Researcher: The nanobody covers a patch of helices and loops, including the end of the chain, on an antitoxin Xre/MbcA/ParS-like toxin-binding domain-containing protein from Gammaproteobacteria.

The target sequence is: MIKLPEELKDLSNSYLGESAWNRFVSNLYSCNATTDELCNIGIPKDMAKAIICKVGPVEHSRRWLGTNIPALSNYKPMEILKNYQDGERVIRAVLMRMP

The starting nanobody is: QVQLVESGGGLVQPGGSLRLSCAASGFTISDYLMGWYRQAPGKQRELVARFAMNGWTAYADSVKGRFTISGDNAKNTVYLQMNSLKPEDTAVYYCNAFNPLRSSTDSEYEYWGQGTQVTVSS

The two are predicted to dock like this:
């Protein structure tokens, strides 16, 4: 795991912790899509639920995971999850801030 | 100019139905997650339903089975069919467009309509 880039440290530090994350996930909307395809590529189930509900259907979610996202300082979400220390905190923080 | 214009609100008795429309101009709804939010007096704005053009939907538990969100790409319009209405559904309903690929500081990140009032009362 590589050290988190400086550009992502403020977002990482804004992460509200596991208790807040679990409450956020428990309050997610009912969606007509499964998490299976995201879990198959290594996304944890709770995060896959959040991605589907906030970003949209599997095709949109896969695109989001592989796109340079401005809210993530133009890093790819999948790159952050796979390559960087504290990457999970960063992705959880951005998902919790999404409308 | 970007604009979301809601219509179809009104006064209805419990058990009744209403159909809300949200006509979008200045952008293409197929590029966005389209949704309906509502806000009752003294309460926080809450998501009611969200829709993507491929048929993906999300619903608040309180409306699932009673409300149906849909879209018409040719008319650049999103609908909310509200059935079996309850007094608890009384709120201002806002249309929303959301693009998760944009920055939260980008004007193209999120658009809001001005709202349409729905009142469910005997």
């Amino acid at each position: 795991m590589i050290k988190l880039p400086e550009e992502l440290k403020d977002l990482s530090n804004s992460y509200l912790g596991e208790s807040a994350w679990n409450r956020f996930v428990s309050n997610l909307y009912s969606c007509n899509a499964t998490t299976d395809e995201l879990c198959n590529i290594g996304i944890p189930k709770d995060m896959a639920k959040a991605i589907i509900c906030k970003v949209g259907p599997v095709e949109h979610s896969r695109r989001w995971l592989g796109t340079n996202i401005p809210a993530l300082s133009n890093y790819k979400p999948m790159e952050i999850l796979k390559n960087y220390q504290d990457g999970e905190r960063v992705i959880r923080a951005v998902l919790m801030r999404m409308p | 100019q970007v604009q979301l214009v809601e219509s179809g609100g009104g006064l209805v008795q419990p058990g009744g139905s209403l159909r809300l429309s949200c006509a979008a101009s200045g952008f293409t709804i197929s590029d966005y997650l389209m949704g309906w939010y509502r806000q009752a007096p003294g309460k926080q704005r809450e998501l009611v339903a969200r829709f993507a053009m491929n048929g993906w939907t999300a619903y608040a538990d309180s409306v699932k089975g009673r409300f149906t969100i849909s879209g018409d790409n040719a008319k650049n319009t999103v609908y909310l069919q509200m059935n079996s209405l309850k007094p608890e559904d009384t709120a201002v309903y806002y249309c929303n467009a959301f693009n998760p690929l944009r920055s939260s500081t980008d004007s193209e990140y999120e658009y809001w309509g001005q709202g349409t009032q729905v009142t469910v009362s005997s």

Modeller: Every structure and outcome here is computed, not measured, with effects judged by comparing predicted interfaces. Numbering is sequential along each chain. Mutations are always in the binder, and each variant is compared with the template, the best design so far.

Researcher: What happens with Asn54 to Asp and Phe98 to Asp?

Modeller: Predicted binding is greatly reduced. Asn54 originally lies against target Pro57, and Phe98 against target Met98 and Pro99. Charges probably suit these nonpolar partners poorly, but the variant has no reliable placement to inspect.

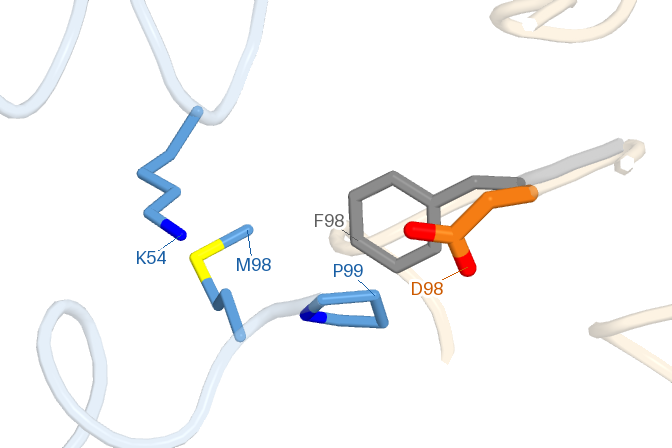
Phe98 to Asp overlaid on the template's pose, with the old side chain gray, the new orange, and target Lys54, Met98 and Pro99 blue. Here and below, any dashes link polar atoms that lie close in one sampled model; the text goes by what most predictions agree on, which may be fewer bonds.

Researcher: And Ser103 to Gln, Ser104 to Ala and Glu110 to Asp?

Modeller: Predicted binding is essentially unchanged, so the template stays. Position 103 trades target Pro70 for Ala71 and Met98, forming a backbone hydrogen bond with Ala71. Ala104 makes little contact, and the shorter Asp110 only grazes target Pro99, so gains and losses may cancel.

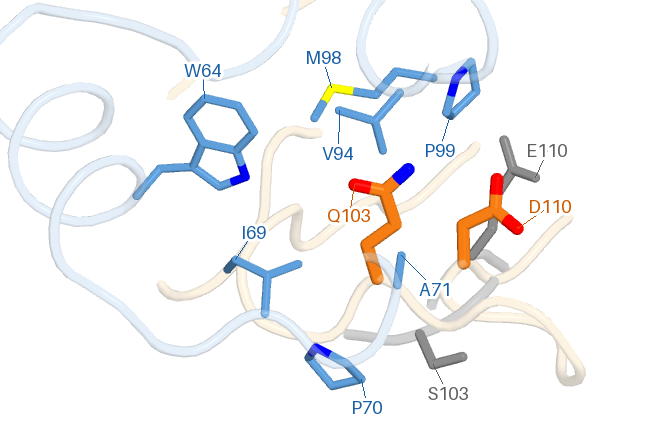
Ser103 to Gln and Glu110 to Asp, with target Pro70, Ala71, Met98 and Pro99.

Researcher: Ala52 to Pro, Tyr59 to Trp and Tyr109 to Asp?

Modeller: That scores far below the template. The original residues meet target Pro57, Ser30 and Pro99, respectively. With no dependable model of the new complex, the cause stays open.

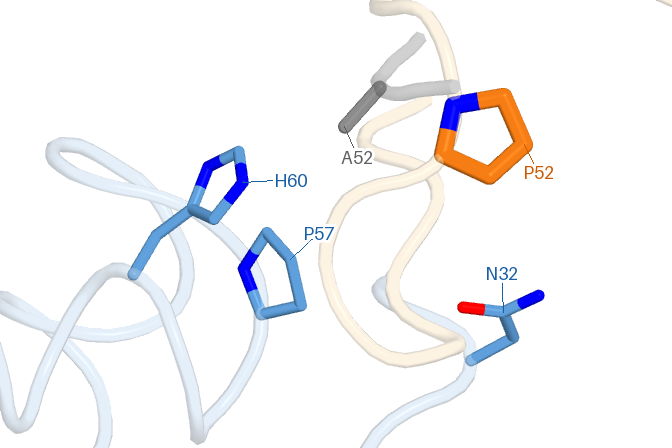
Ala52 to Pro overlaid on the template's pose, near target Asn32, Pro57 and His60.

Researcher: What about Arg50 to Lys, Ser103 to Gln and Glu110 to Asp?

Modeller: Computed binding goes up, and this becomes the template. Position 50 moves its hydrogen bond from the target backbone at Pro99 to Cys53. Gln103 again engages target Ala71 and Met98, and also bonds to the backbone of Val94. The earlier Gln103 variant lacks Lys50, suggesting that lysine helps, though it also differs at position 104.

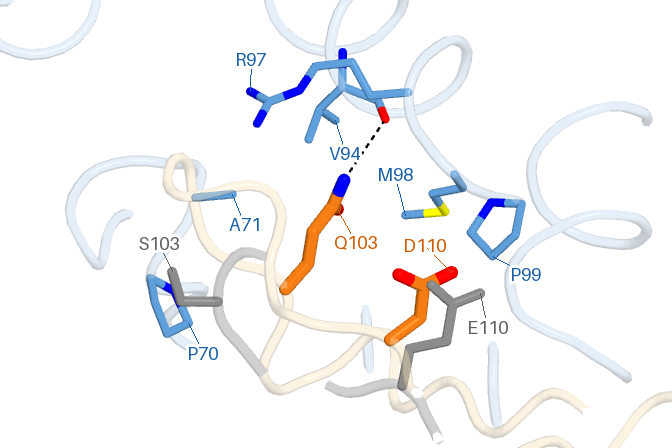
Ser103 to Gln and Glu110 to Asp, with target Ala71, Val94, Met98 and Pro99.

Researcher: Phe98 to Ile with Leu101 to Ser?

Modeller: The pair comes out far behind in the prediction. Ile98 loses the ring's contacts with target Met98 and Pro99. Leu101 rests on target Arg63, Trp64 and Thr67, a patch that small, polar serine only brushes. Gln103 also loses target Ala71, suggesting that the binder's CDR3 loop loosens.

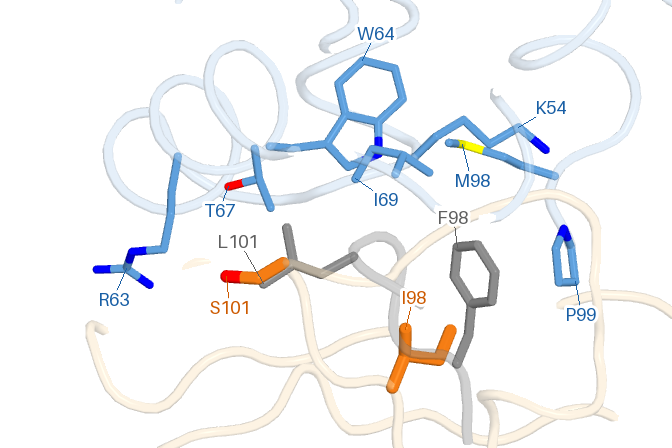
Leu101 to Ser and Phe98 to Ile, with target Arg63, Trp64, Met98 and Pro99.

Researcher: Trp56 to Glu and Pro100 to Trp?

Modeller: Computed binding drops sharply, with no trustworthy arrangement. In the template, Trp56 covers target Gly56 and Pro57, while Pro100 sits against target Val55. Losing an aromatic face or crowding a tight spot could each be responsible.

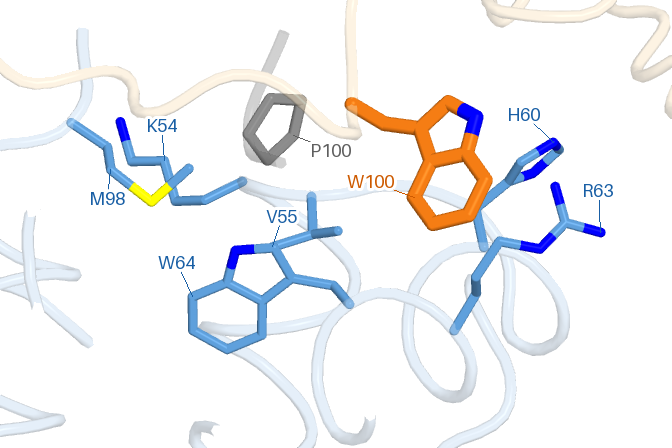
Pro100 to Trp, with target Val55, His60 and Trp64.

Researcher: What does Leu101 to Ala do alone?

Modeller: Predicted binding is reduced. Alanine merely skims target Trp64 and Thr67 and no longer reaches Arg63, so this patch appears to reward a longer hydrophobic side chain.

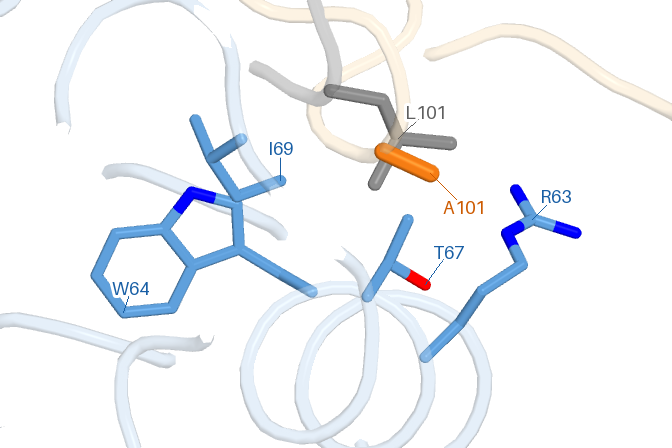
Leu101 to Ala, with target Arg63, Trp64 and Thr67.

Researcher: Asn54 to Arg, Tyr59 to Arg and Leu101 to Met?

Modeller: This variant is superior by the score, and all three carry forward. Where Asn54 has only marginal contacts, Arg54 forms a salt bridge with target Glu59. Arg59 stays peripheral and Met101 keeps leucine's partners, so the charge pair is the likeliest contributor, though it is not isolated.

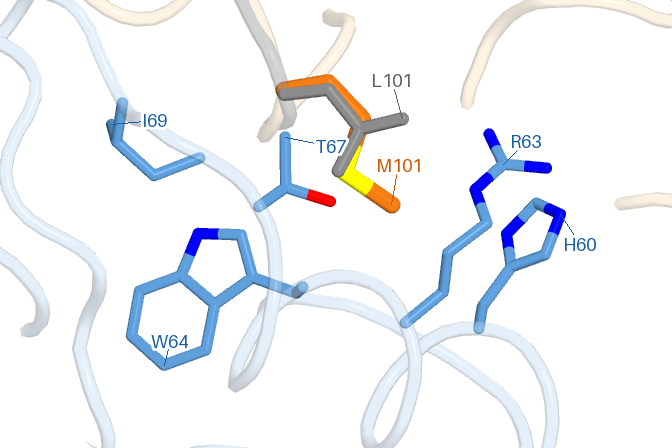
Leu101 to Met, with target Arg63, Trp64 and Thr67.

Researcher: Then Arg59 to Tyr, Met101 to Leu and Gln103 to Thr?

Modeller: It scores far below the template. Thr103 loses glutamine's hydrogen bonds to target Ala71 and Val94 and its contact with Met98, while Leu101 loses target Thr67. Since the other two mutations restore earlier residues, the shorter, branched threonine is the main suspect.

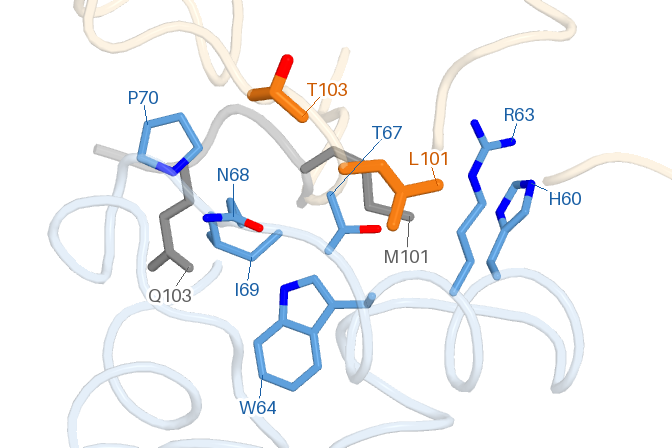
Met101 to Leu and Gln103 to Thr, with target Trp64, Thr67 and Pro70.

Researcher: How does Pro100 to Val fare?

Modeller: Computed binding goes down. Valine keeps target Val55 and adds Trp64 and Met98, but Gln103 loses its bond to target Val94. Proline's rigidity may position the loop in a way that outweighs extra contact.

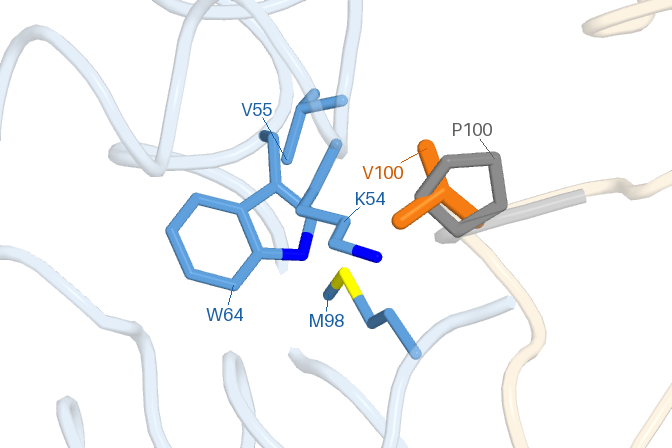
Pro100 to Val, with target Val55, Trp64 and Met98.

Researcher: And Asn96 to Leu?

Modeller: It scores level with the template and is not kept. Leucine sits more firmly against target Pro99 than asparagine does, with no evident benefit.

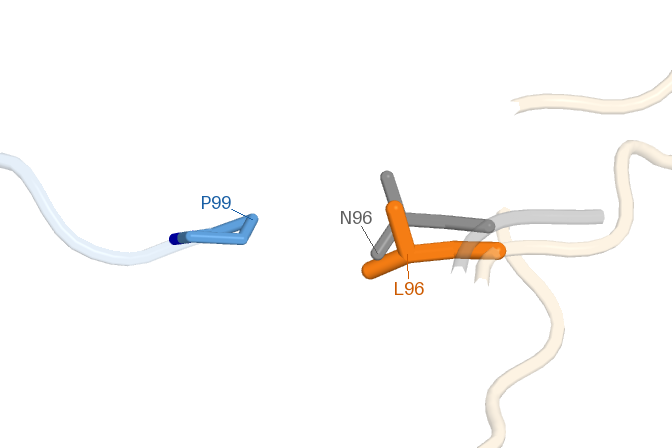
Asn96 to Leu, beside target Pro99.

Researcher: What about the binder's Asn99 to Asp?

Modeller: Predicted binding is improved, making this the template. Neither residue holds a steady contact with the target. However, the backbone of Pro100 gains a hydrogen bond to target Trp64, and Met101 reaches target His60, so aspartate may act indirectly by shaping the loop.

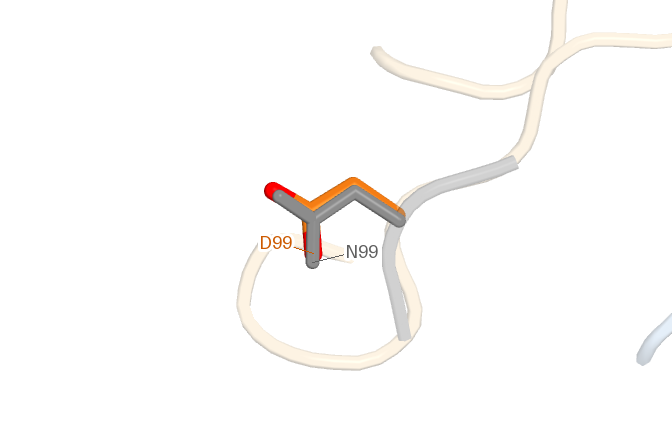
Asn99 to Asp, with no target residue near enough to draw.

Researcher: Gly55 to Ser, Phe98 to Leu and Pro100 to Ala?

Modeller: That is far inferior by the score, and its placement is uncertain. Gly55 has no steady partner in the template, but Phe98 meets target Met98 and Pro99, and Pro100 meets target Val55 and Trp64. Removing both rings plausibly costs packing and rigidity.

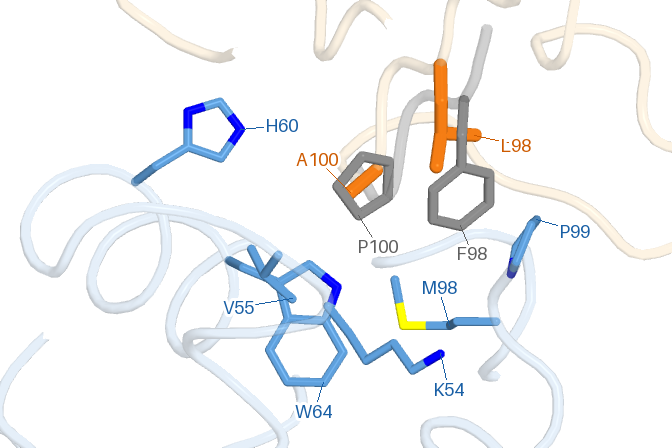
Pro100 to Ala and Phe98 to Leu, with target Val55, Trp64, Met98 and Pro99.

Researcher: Thr57 to Asn, Phe98 to Met and Pro100 to Lys?

Modeller: Predicted binding is much reduced. The new methionine keeps target Pro99 but loses target Met98, and Lys100 lacks the bond to target Trp64. Binder Tyr37 and Asp61 also lose hydrogen bonds. Asn57 gains bonds to target Asn32, evidently without compensating.

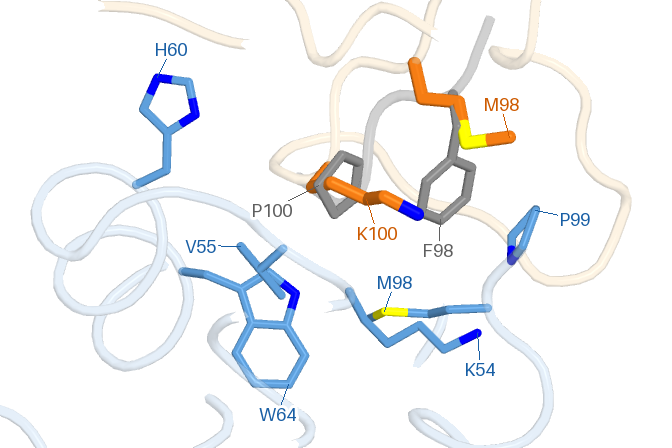
Pro100 to Lys and Phe98 to Met, with target Val55, Trp64, Met98 and Pro99.

Researcher: Ala52 to Ser with Met101 to Leu?

Modeller: The pair comes out ahead in the prediction and joins the template. Ser52 has no steady partner, and Leu101 gives up target His60, but Trp56 spreads onto target Val55 and His60. Lys50 loses a bond to target Pro99 while escaping the like charge of target Lys54. These indirect shifts may explain the gain.

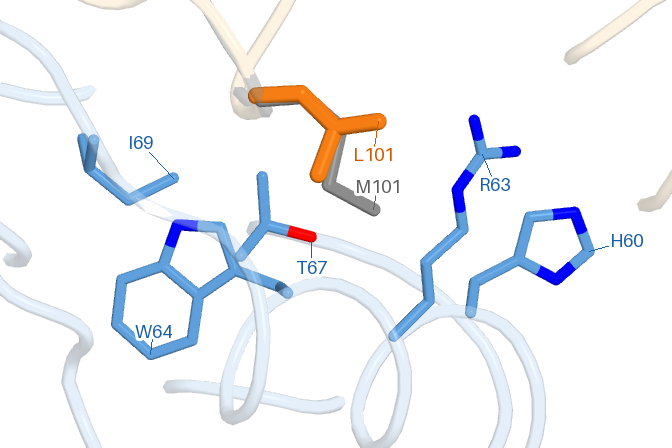
Met101 to Leu, with target His60, Arg63, Trp64 and Thr67.

Researcher: Lys50 to Gln, Pro100 to Tyr and Gln103 to Leu?

Modeller: Computed binding falls steeply, and no credible complex emerges. The replaced residues hydrogen bond to target Cys53, Trp64, Ala71 and Val94. Leucine's side chain cannot form such bonds, and tyrosine may be too bulky.

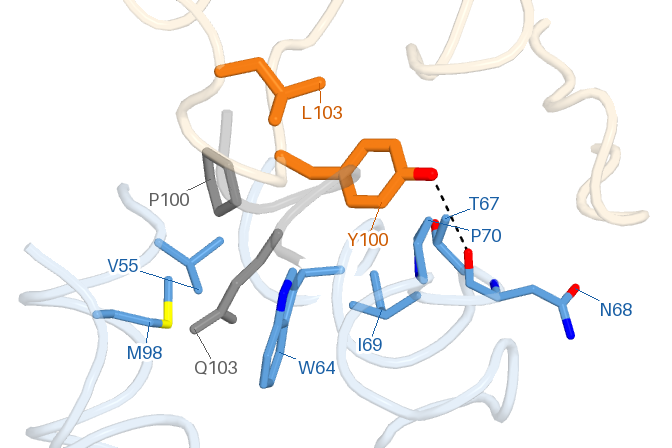
Pro100 to Tyr and Gln103 to Leu, with target Val55, Trp64 and Met98.

Researcher: Lys50 to Arg, Arg102 to Gly and Gln103 to Ser?

Modeller: This lands far behind in the prediction, without a settled position. Arg102 only grazes target Pro70 in the template, but glycine could slacken the loop, while the two reversions risk the bonds to target Cys53, Ala71 and Val94.

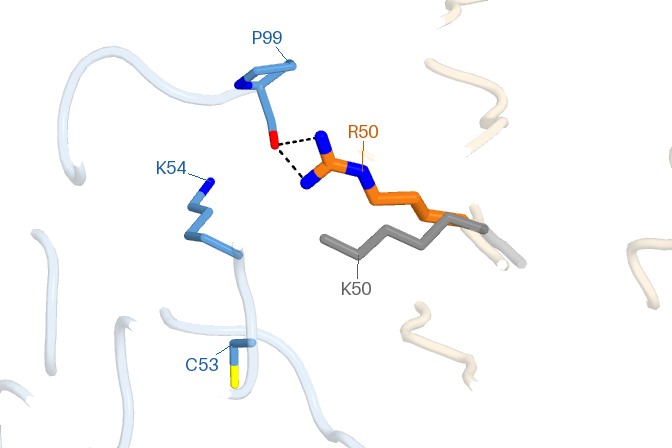
Lys50 to Arg, with target Cys53, Lys54 and Pro99.

Researcher: Leu33 to Gly and Leu101 to Val?

Modeller: The variant scores far lower and cannot be placed reliably. Leu33 hardly meets target Lys54, though it may support neighbouring binder residues. Valine may be too short to cover target Arg63, Trp64 and Thr67 as leucine does.

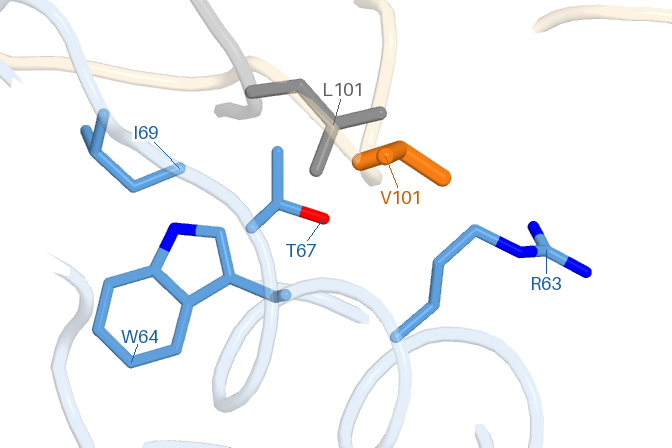
Leu101 to Val, with target Arg63, Trp64 and Thr67.

Researcher: Leu33 to Asn and Asp110 to Glu?

Modeller: Predicted binding is greatly reduced. Asn33 gains a hydrogen bond to the backbone of target Val55, and Glu110 keeps target Pro99. However, Trp56 loses target Val55 and His60, and Lys50, despite new hydrogen bonds, again nears target Lys54. Lost packing and repulsion may outweigh the added bonds.

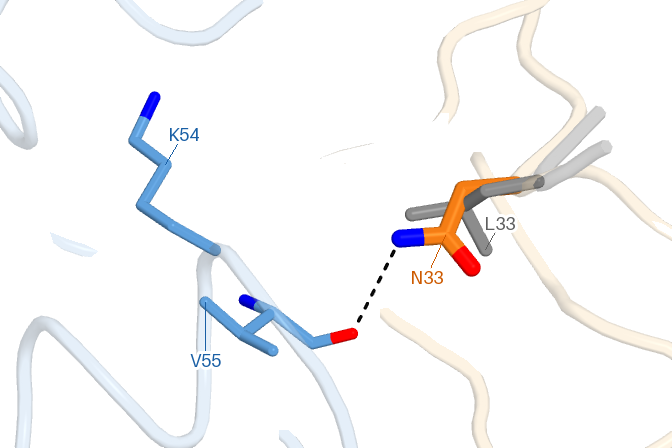
Leu33 to Asn, with target Lys54 and Val55.

Researcher: Which design is best overall?

Modeller: The one carrying Lys50, Ser52, Arg54, Arg59, Asp99, Gln103 and Asp110, with Leu101 restored. It scores far above the start, and its interface is confidently predicted.

Its sequence is: QVQLVESGGGLVQPGGSLRLSCAASGFTISDYLMGWYRQAPGKQRELVAKFSMRGWTARADSVKGRFTISGDNAKNTVYLQMNSLKPEDTAVYYCNAFDPLRQSTDSEYDYWGQGTQVTVSS

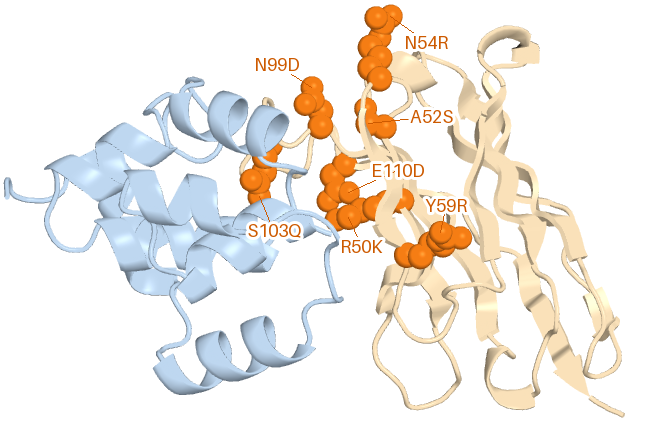
The final complex, with the target pale blue, the binder pale orange and side chains that differ from the start as orange spheres.

Researcher: So what does this target want from a binder?

Modeller: The predictions favor a hydrophobic centre: aromatic Phe98 on target Met98 and Pro99, rigid Pro100 on target Val55, leucine or methionine at 101 over target Arg63, Trp64 and Thr67, and Trp56 across target Val55 to Pro57 and His60.

Around it, they favor hydrogen bonds to the target backbone, from Lys50 to Cys53, from Gln103 to Ala71 and Val94, and from framework Tyr37 to Pro99, with binder Asp99 apparently helping indirectly.

They disfavor shortening residue 101 or replacing Pro100. Variants that replace Leu33, Trp56, Phe98 or Gln103 also fall far behind, though always alongside other mutations. Extra contacts are not favored when they come at the expense of these anchors.